The target was the helicase ATP-binding domain of the ATP-dependent rRNA helicase RRP3 from Lodderomyces elongisporus.

Target sequence: IPHALQGKDIVGIAETGSGKTAAFAIPILQTLYTAAQPYYALVLAPTRELAFQIKETFDALGSSMGLRSVCIIGGMSMMEQARDLMRKPHVIIATPGRLIDHLEHTKGFSLKKLQYLVMDEVDRMIDLDYAKAIDQILKQIPSHQRITYLYTATMSREIEKFKRSLNSPVQVE

Starting minibinder sequence: SFLEALERGEITFEEFAEAFRQLIEERVGGHRPLFTDEVIEDMARPLWKKFSPKELAEAFRELDANLRILYSQ

Structure prediction before any mutation:
């Protein structure tokens, strides 16, 4: 039985670094290596720059197994991103606002079978006023049998709200 | 230690790739090793080319700590 279907949600209190990104990519890649499927994992990041860095790490680790990933970020063509989404990527890395735009306006993809959600630098996403967008995204994805990794450098009352929506999360520092 | 030597640029790619393989095997492969050695080396090579020795040592330490958390359950 794959660990991804039996894993617990994680709340990590840590600053983002390349090693942390590589670490959360590994269980996602492990499952995809045995049973690839599209729209399998979503990673939410606060900025375009962090989203690109995360994508680079996934691509580095997953290129030899045929991983397809896309960045869904502001400041780039909606049309190109829609085409990228229609190619059925395994992993989507996104900023919350642009992802909402695609969920509302782009046909040909769905997050209803998503199995991994990573929210990286949640405190920064809150500071950038993405809390409402994150709530809206969470309504578009399954709540059961989804594994969620929530990473933040600091805890706050608003982040505790997101934590309470998780299934018995393990909190680590 | 290995991390100190890596940070100082005293480790070859072959040594880094072997350490990376051992880390993955220890943390991920103990229950069901799904990655082949070839895939694991192909994971290591882009990391080696992209990062400075200091960045690699930091990333390796973070990878080990975070994989321990993610696979301890």
């Amino acid at each position: 039985i794959p660990h991804a279907l039996q894993g617990k949600d994680i709340v990590g209190i840590a600053e983002t670094g390349s090693g942390k990104t590589a670490a959360f990519a590994i269980p996602i890649l492990q499952t995809l290596y045995t049973a690839a499927q599209p729209y399998y994992a979503l990673v939410l990041a606060p900025t375009r720059e962090l989203a690109f860095q995360i994508k680079e790490t996934f691509d580095a680790l997953g290129s030899s197994m045929g991983l397809r990933s896309v960045c869904i970020i502001g400041g780039m063509s909606m049309m190109e991103q829609a085409r990228d989404l229609m190619r059925k990527p395994h992993v989507i890395i996104a900023t919350p606002g642009r992802l909402i735009d695609h969920l509302e306006h782009t046909k040909g993809f769905s997050l209803k079978k998503l199995q991994y959600l990573v929210m990286d630098e949640v405190d920064r996403m809150i500071d950038l006023d993405y809390a409402k967008a994150i709530d809206q995204i969470l309504k578009q994805i399954p709540s059961h049998q989804r594994i969620t990794y929530l990473y933040t450098a600091t805890m706050s009352r608003e982040i505790e709200k997101f934590k309470r929506s998780l299934n018995s999360p393990v909190q680590v520092e | 230690s290995f991390l100190e030597a890596l940070e100082r640029g005293e480790i070859t790619f072959e040594e880094f790739a072997e350490a990376f393989r051992q880390l993955i095997e220890e943390r991920v492969g103990g229950h069901r090793p799904l990655f082949t050695d070839e895939v694991i080396e192909d994971m290591a090579r882009p990391l080696w080319k992209k990062f400075s020795p200091k960045e690699l040592a930091e990333a390796f330490r973070e990878l080990d700590a975070n994989l321990r958390i993610l696979y301890s359950q």

All structures and changes in binding described here were computed, and none was measured.

## Variant 1: I24M, L34P, T36P

The binder with I24M, L34P and T36P was predicted to outbind the starting design, which served as the first reference. M24, in helix 2, packed against target I26, which I24 had only grazed. In the binder's following loop, P34 largely gave up leucine's contact with target Q30, while P36 settled against target Y33. Closer packing or a stiffer loop may have helped, and all three mutations entered the reference.

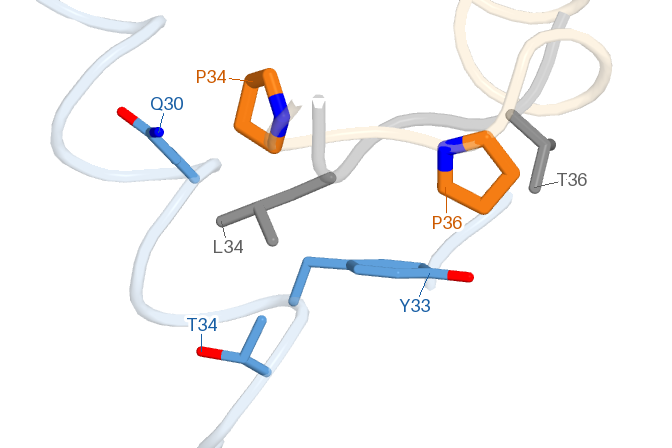
L34P and T36P near target Q30, Y33 and T34, with old side chains gray, new ones orange and target residues blue. Only one of the repeated predictions is pictured each time, with dashes for its possible hydrogen bonds; the discussion ignores those that don't recur across predictions.

## Variant 2: N66I

Modelled binding after N66I fell below the reference. In helix 4, asparagine had lain against target K20 and A23, whereas isoleucine contacted I10, A23, F24 and Y149. The binder shifted, and its E62 lost a hydrogen bond to the target G19 backbone, suggesting that the new hydrophobic contacts came at the expense of neighboring ones.

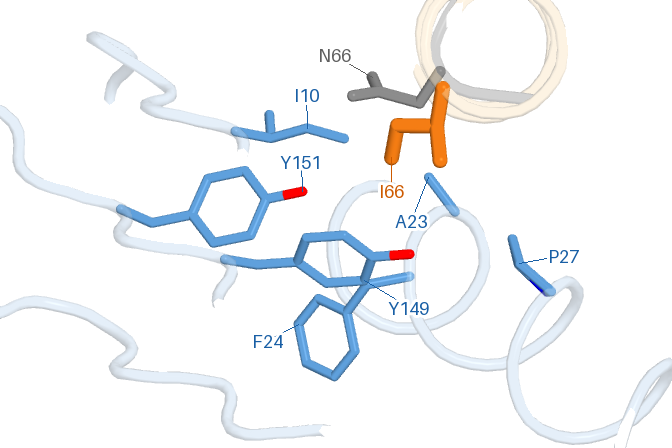
N66I near target I10, A23, F24 and Y149, with the old binder laid onto the new pose.

## Variant 3: H31L, F35L, D42L

H31L, F35L and D42L left the predicted hold on the target far looser. Binder position 31 made no steady contact with either side chain, and position 42 stayed against target S64. In the loop, L35 touched target Q30 and Y33 but lost phenylalanine's contacts with L29 and M65, and the pose shifted. The missing ring was a plausible but unisolated cause.

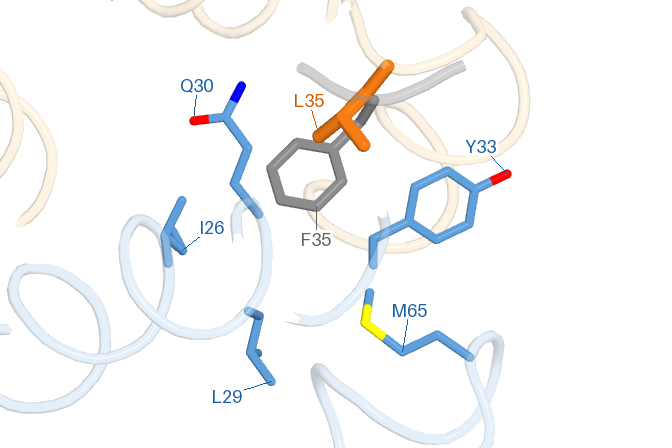
F35L among target L29, Q30, Y33 and M65.

## Variant 4: A59Q, L67W, Y71M

For A59Q, L67W and Y71M, the predicted direction of binding was sharply downward, and no reliable pose emerged. Previously, A59 had skimmed target S18 and G19, L67 had packed against A23 and I26, and Y71 had hydrogen-bonded to Q30. Crowding along helix 4 or loss of the tyrosine's bond could have been responsible.

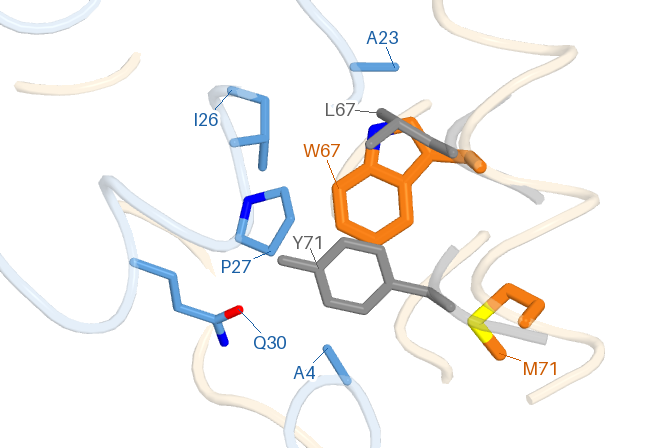
L67W and Y71M near target A23, I26, P27 and Q30, with the variant laid onto the earlier pose.

## Variant 5: S72Y

The binder with S72Y was predicted to roughly match the reference. Neither serine nor tyrosine at this C-terminal position touched the target steadily, which probably explained the indifference. Serine was retained.

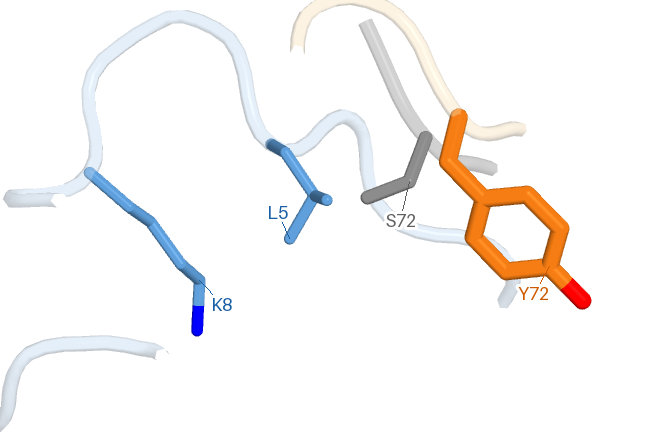
S72Y near target L5 and K8.

## Variant 6: F35D, N66I, S72P

Computed binding dropped steeply after F35D, N66I and S72P, and the binder could not be placed with confidence. N66I had already been unfavorable alone, and F35D put a charge where a ring had met target L29 and M65, probably compounding the loss. P72 replaced a serine without steady contacts.

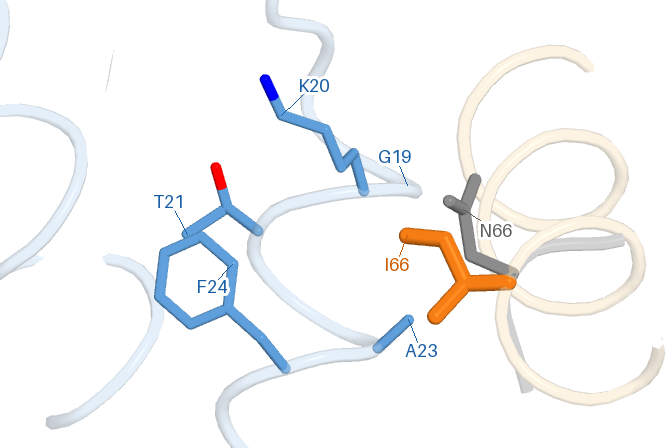
N66I near target K20, A23 and F24, with the variant laid onto the earlier pose.

## Variant 7: F35N

F35N alone left the modelled hold far looser. Asparagine kept none of phenylalanine's contacts with target L29, Q30 and M65. As the binder shifted, its P36 and V39 left target Y33, and its M43 left target L61. In this reference, the ring appeared to anchor both the loop and the adjoining helix 3.

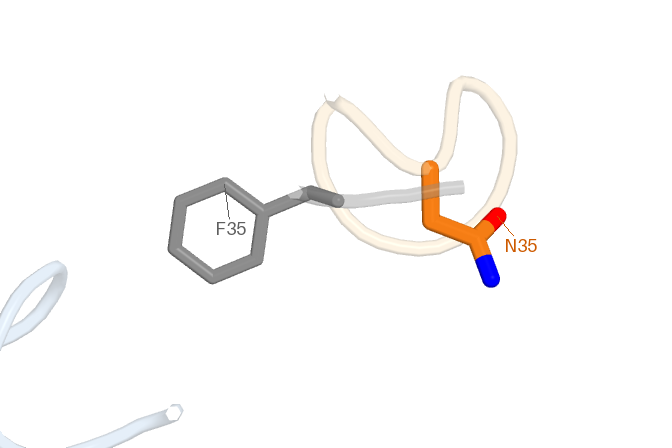
F35N, with the old binder laid onto the new pose and no target residue close enough to draw.

## Variant 8: P46A, E62M, S72P

With P46A, E62M and S72P, the predicted direction was upward. A46 kept proline's contact with target A60 while probably suiting helix 3 better, and P72 made no steady contact. M62 traded glutamate's hydrogen bond to the target G19 backbone for packing against K20 and Y151. In the shifted pose, binder N66 hydrogen-bonded to target Y151 and the A23 backbone. The contributions could not be separated, and all three mutations joined the reference.

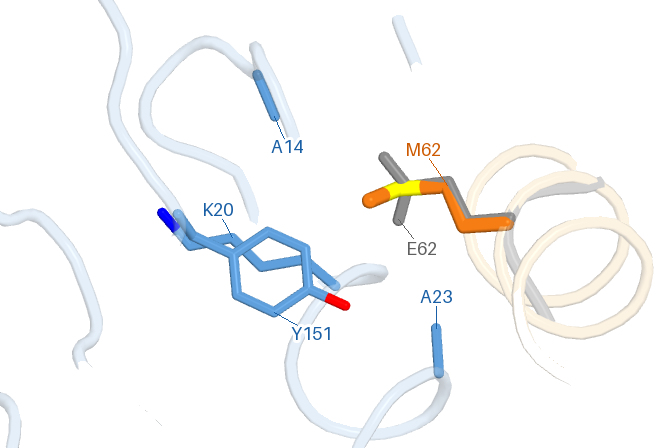
E62M near target K20 and Y151, with the old binder laid onto the new pose.

## Variant 9: N66H

The binder with N66H was expected to bind about as well as the reference. Histidine kept the hydrogen bond to target Y151 and the contact with I10, but exchanged the A23 backbone bond for packing against A23 and Y149. The trade appeared even, and asparagine stayed.

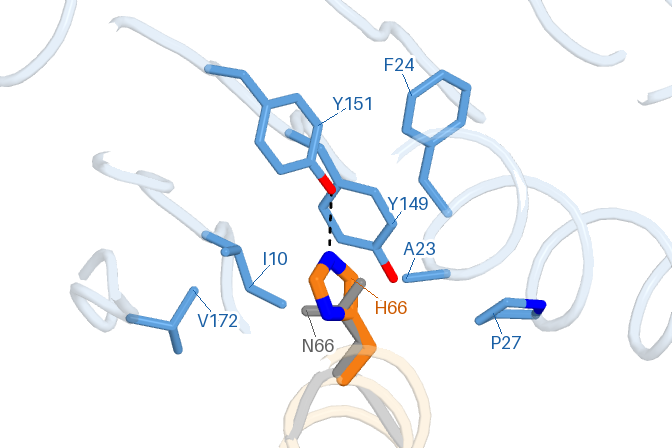
N66H among target I10, A23, Y149 and Y151.

## Variant 10: F35Y, F51H, N66D

Modelled binding after F35Y, F51H and N66D moved far downward. Y35 kept the ring's packing and added hydrogen bonds to the target backbone at I26, L29 and Q30. H51 bonded to the target S18 backbone but lost A22, while D66 lost the bond to A23. Aspartate cannot donate to a backbone carbonyl, and burying its charge may have outweighed the new bonds, although no mutation was isolated.

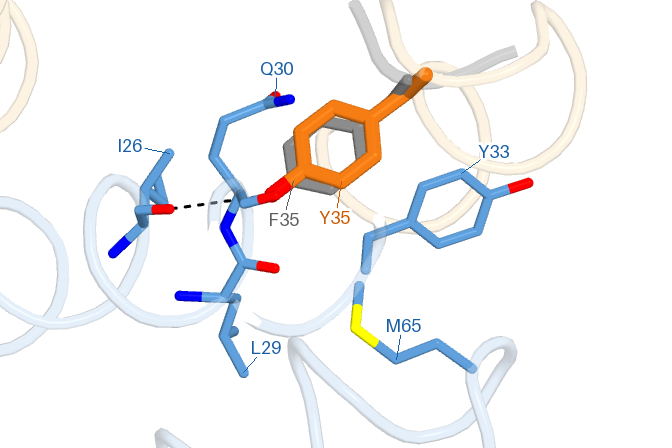
F35Y among target I26, L29, Q30, Y33 and M65.

## Variant 11: L47F

L47F left the predicted hold far looser. Phenylalanine, in helix 3, retained leucine's contact with target L61 and also reached A22. Elsewhere, binder F20, E55 and E58 lost contact with target I26, S18 and G19, respectively. The ring may have been too bulky, disturbing the surrounding fit.

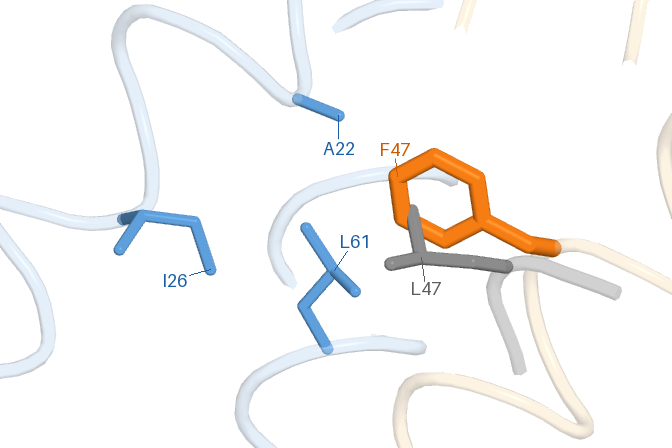
L47F near target A22, I26 and L61.

## Variant 12: M43Y, K50Y, N66D

M43Y, K50Y and N66D sent computed binding sharply downward. Y43 left methionine's site on target I26 and L61 for L29 and M65, which binder F35 no longer touched. Y50 only brushed the target helix where lysine had packed against T57, and D66 again lacked the bond to the target A23 backbone. Any of these losses could have contributed.

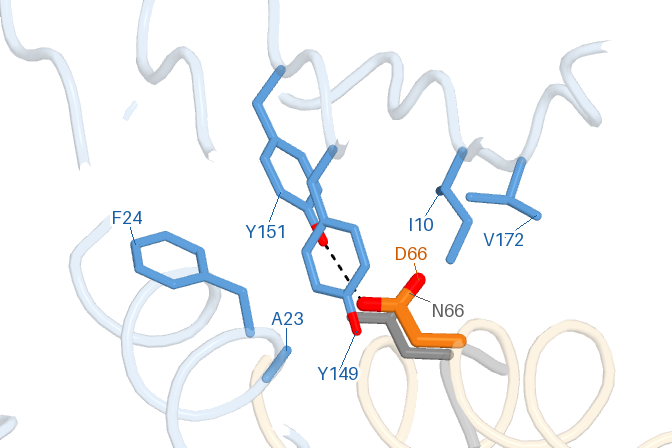
N66D among target I10, A23 and Y151.

## Variant 13: R32I

The binder with R32I was predicted to outbind the reference. This loop arginine had contacted target Q30 and T31 and hydrogen-bonded to T34, whereas isoleucine touched only Q30. However, the binder gained hydrogen bonds from its F35 backbone to target Q30 and from D42 to target S64, and its V39 returned to target Y33. The benefit therefore seemed indirect, perhaps from a better-seated loop. R32I was carried forward.

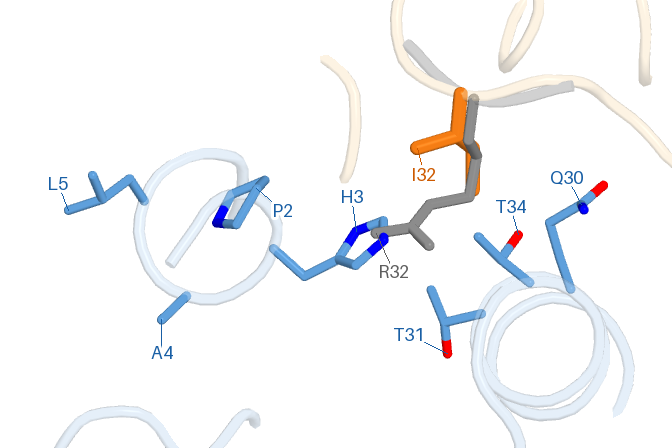
R32I near target Q30, T31 and T34.

## Variant 14: F35N, V39I, A65E

Modelled binding after F35N, V39I and A65E moved neither up nor down appreciably. N35 lost target L29 but stayed against Q30 and Y33, bonding to the Q30 backbone. I39 extended valine's packing from target Y33 to S64 and M65, and E65 reached target V172, where alanine had made no steady contact. These additions, or the mutations adopted since variant 7, may have offset the missing ring. The reference was unchanged.

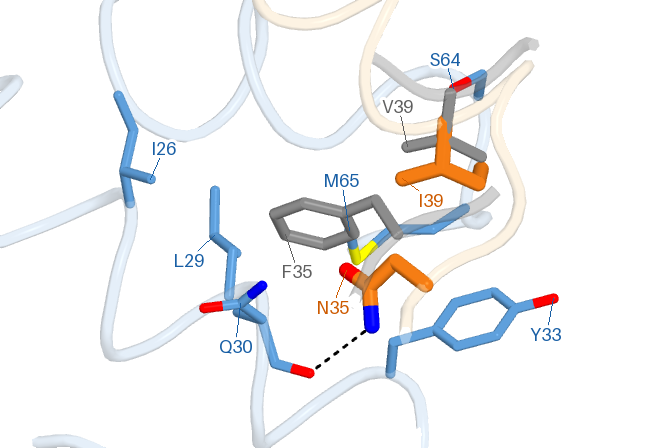
F35N and V39I near target Q30, Y33, S64 and M65.

## Variant 15: E58D

E58D left the predicted hold much as it was. The shorter side chain, in helix 4, lost glutamate's hydrogen bond to the target G19 backbone and rested against S18 instead. That bond appeared dispensable, but glutamate was kept.

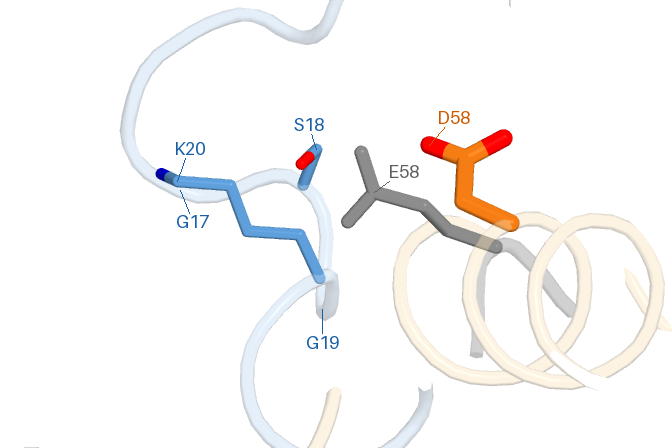
E58D near target S18 and G19.

## The final design and the target's preferences

Variant 13 was the best design overall, carrying I24M, R32I, L34P, T36P, P46A, E62M and S72P. It was predicted to bind far better than the starting design, with a confidently modelled interface.

Final sequence: SFLEALERGEITFEEFAEAFRQLMEERVGGHIPPFPDEVIEDMARALWKKFSPKELAEAFRMLDANLRILYPQ

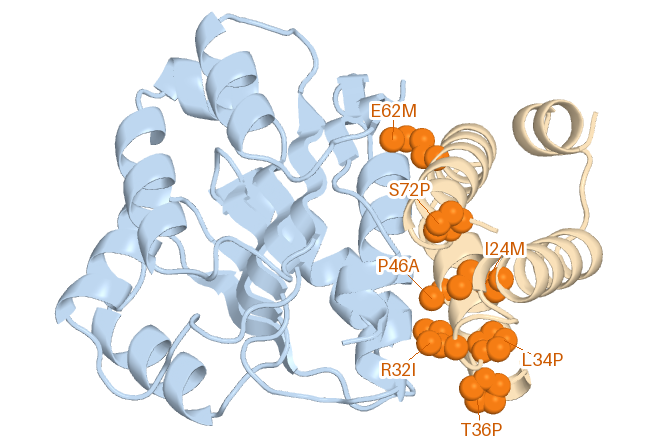
The final complex, with the target pale blue, the binder pale orange and side chains that differ from the start as orange spheres.

The predictions favored hydrophobic side chains of moderate size over target I26, P27 and L61, supplied by binder M24, M43, L47, L63, L67 and L70. Against target L29, Q30 and Y33, they favored phenylalanine at binder position 35, flanked by I32 and loop prolines. Asparagine at 35 was tolerated only in a later reference and alongside other mutations. Near target A23 and Y151, binder position 66 fared best with a neutral hydrogen-bonding residue, asparagine or histidine, with methionine nearby at 62. Binder positions 58 and 72 accepted the substitutions tested alone.

The predictions argued against phenylalanine at binder position 47 and isoleucine at 66. Less certainly, because these changes came only in combination, they also disfavored aspartate at 35 or 66 and large aromatics at 43, 50 or 67. Added contacts at a mutated position often failed to improve predicted binding when neighboring residues lost theirs.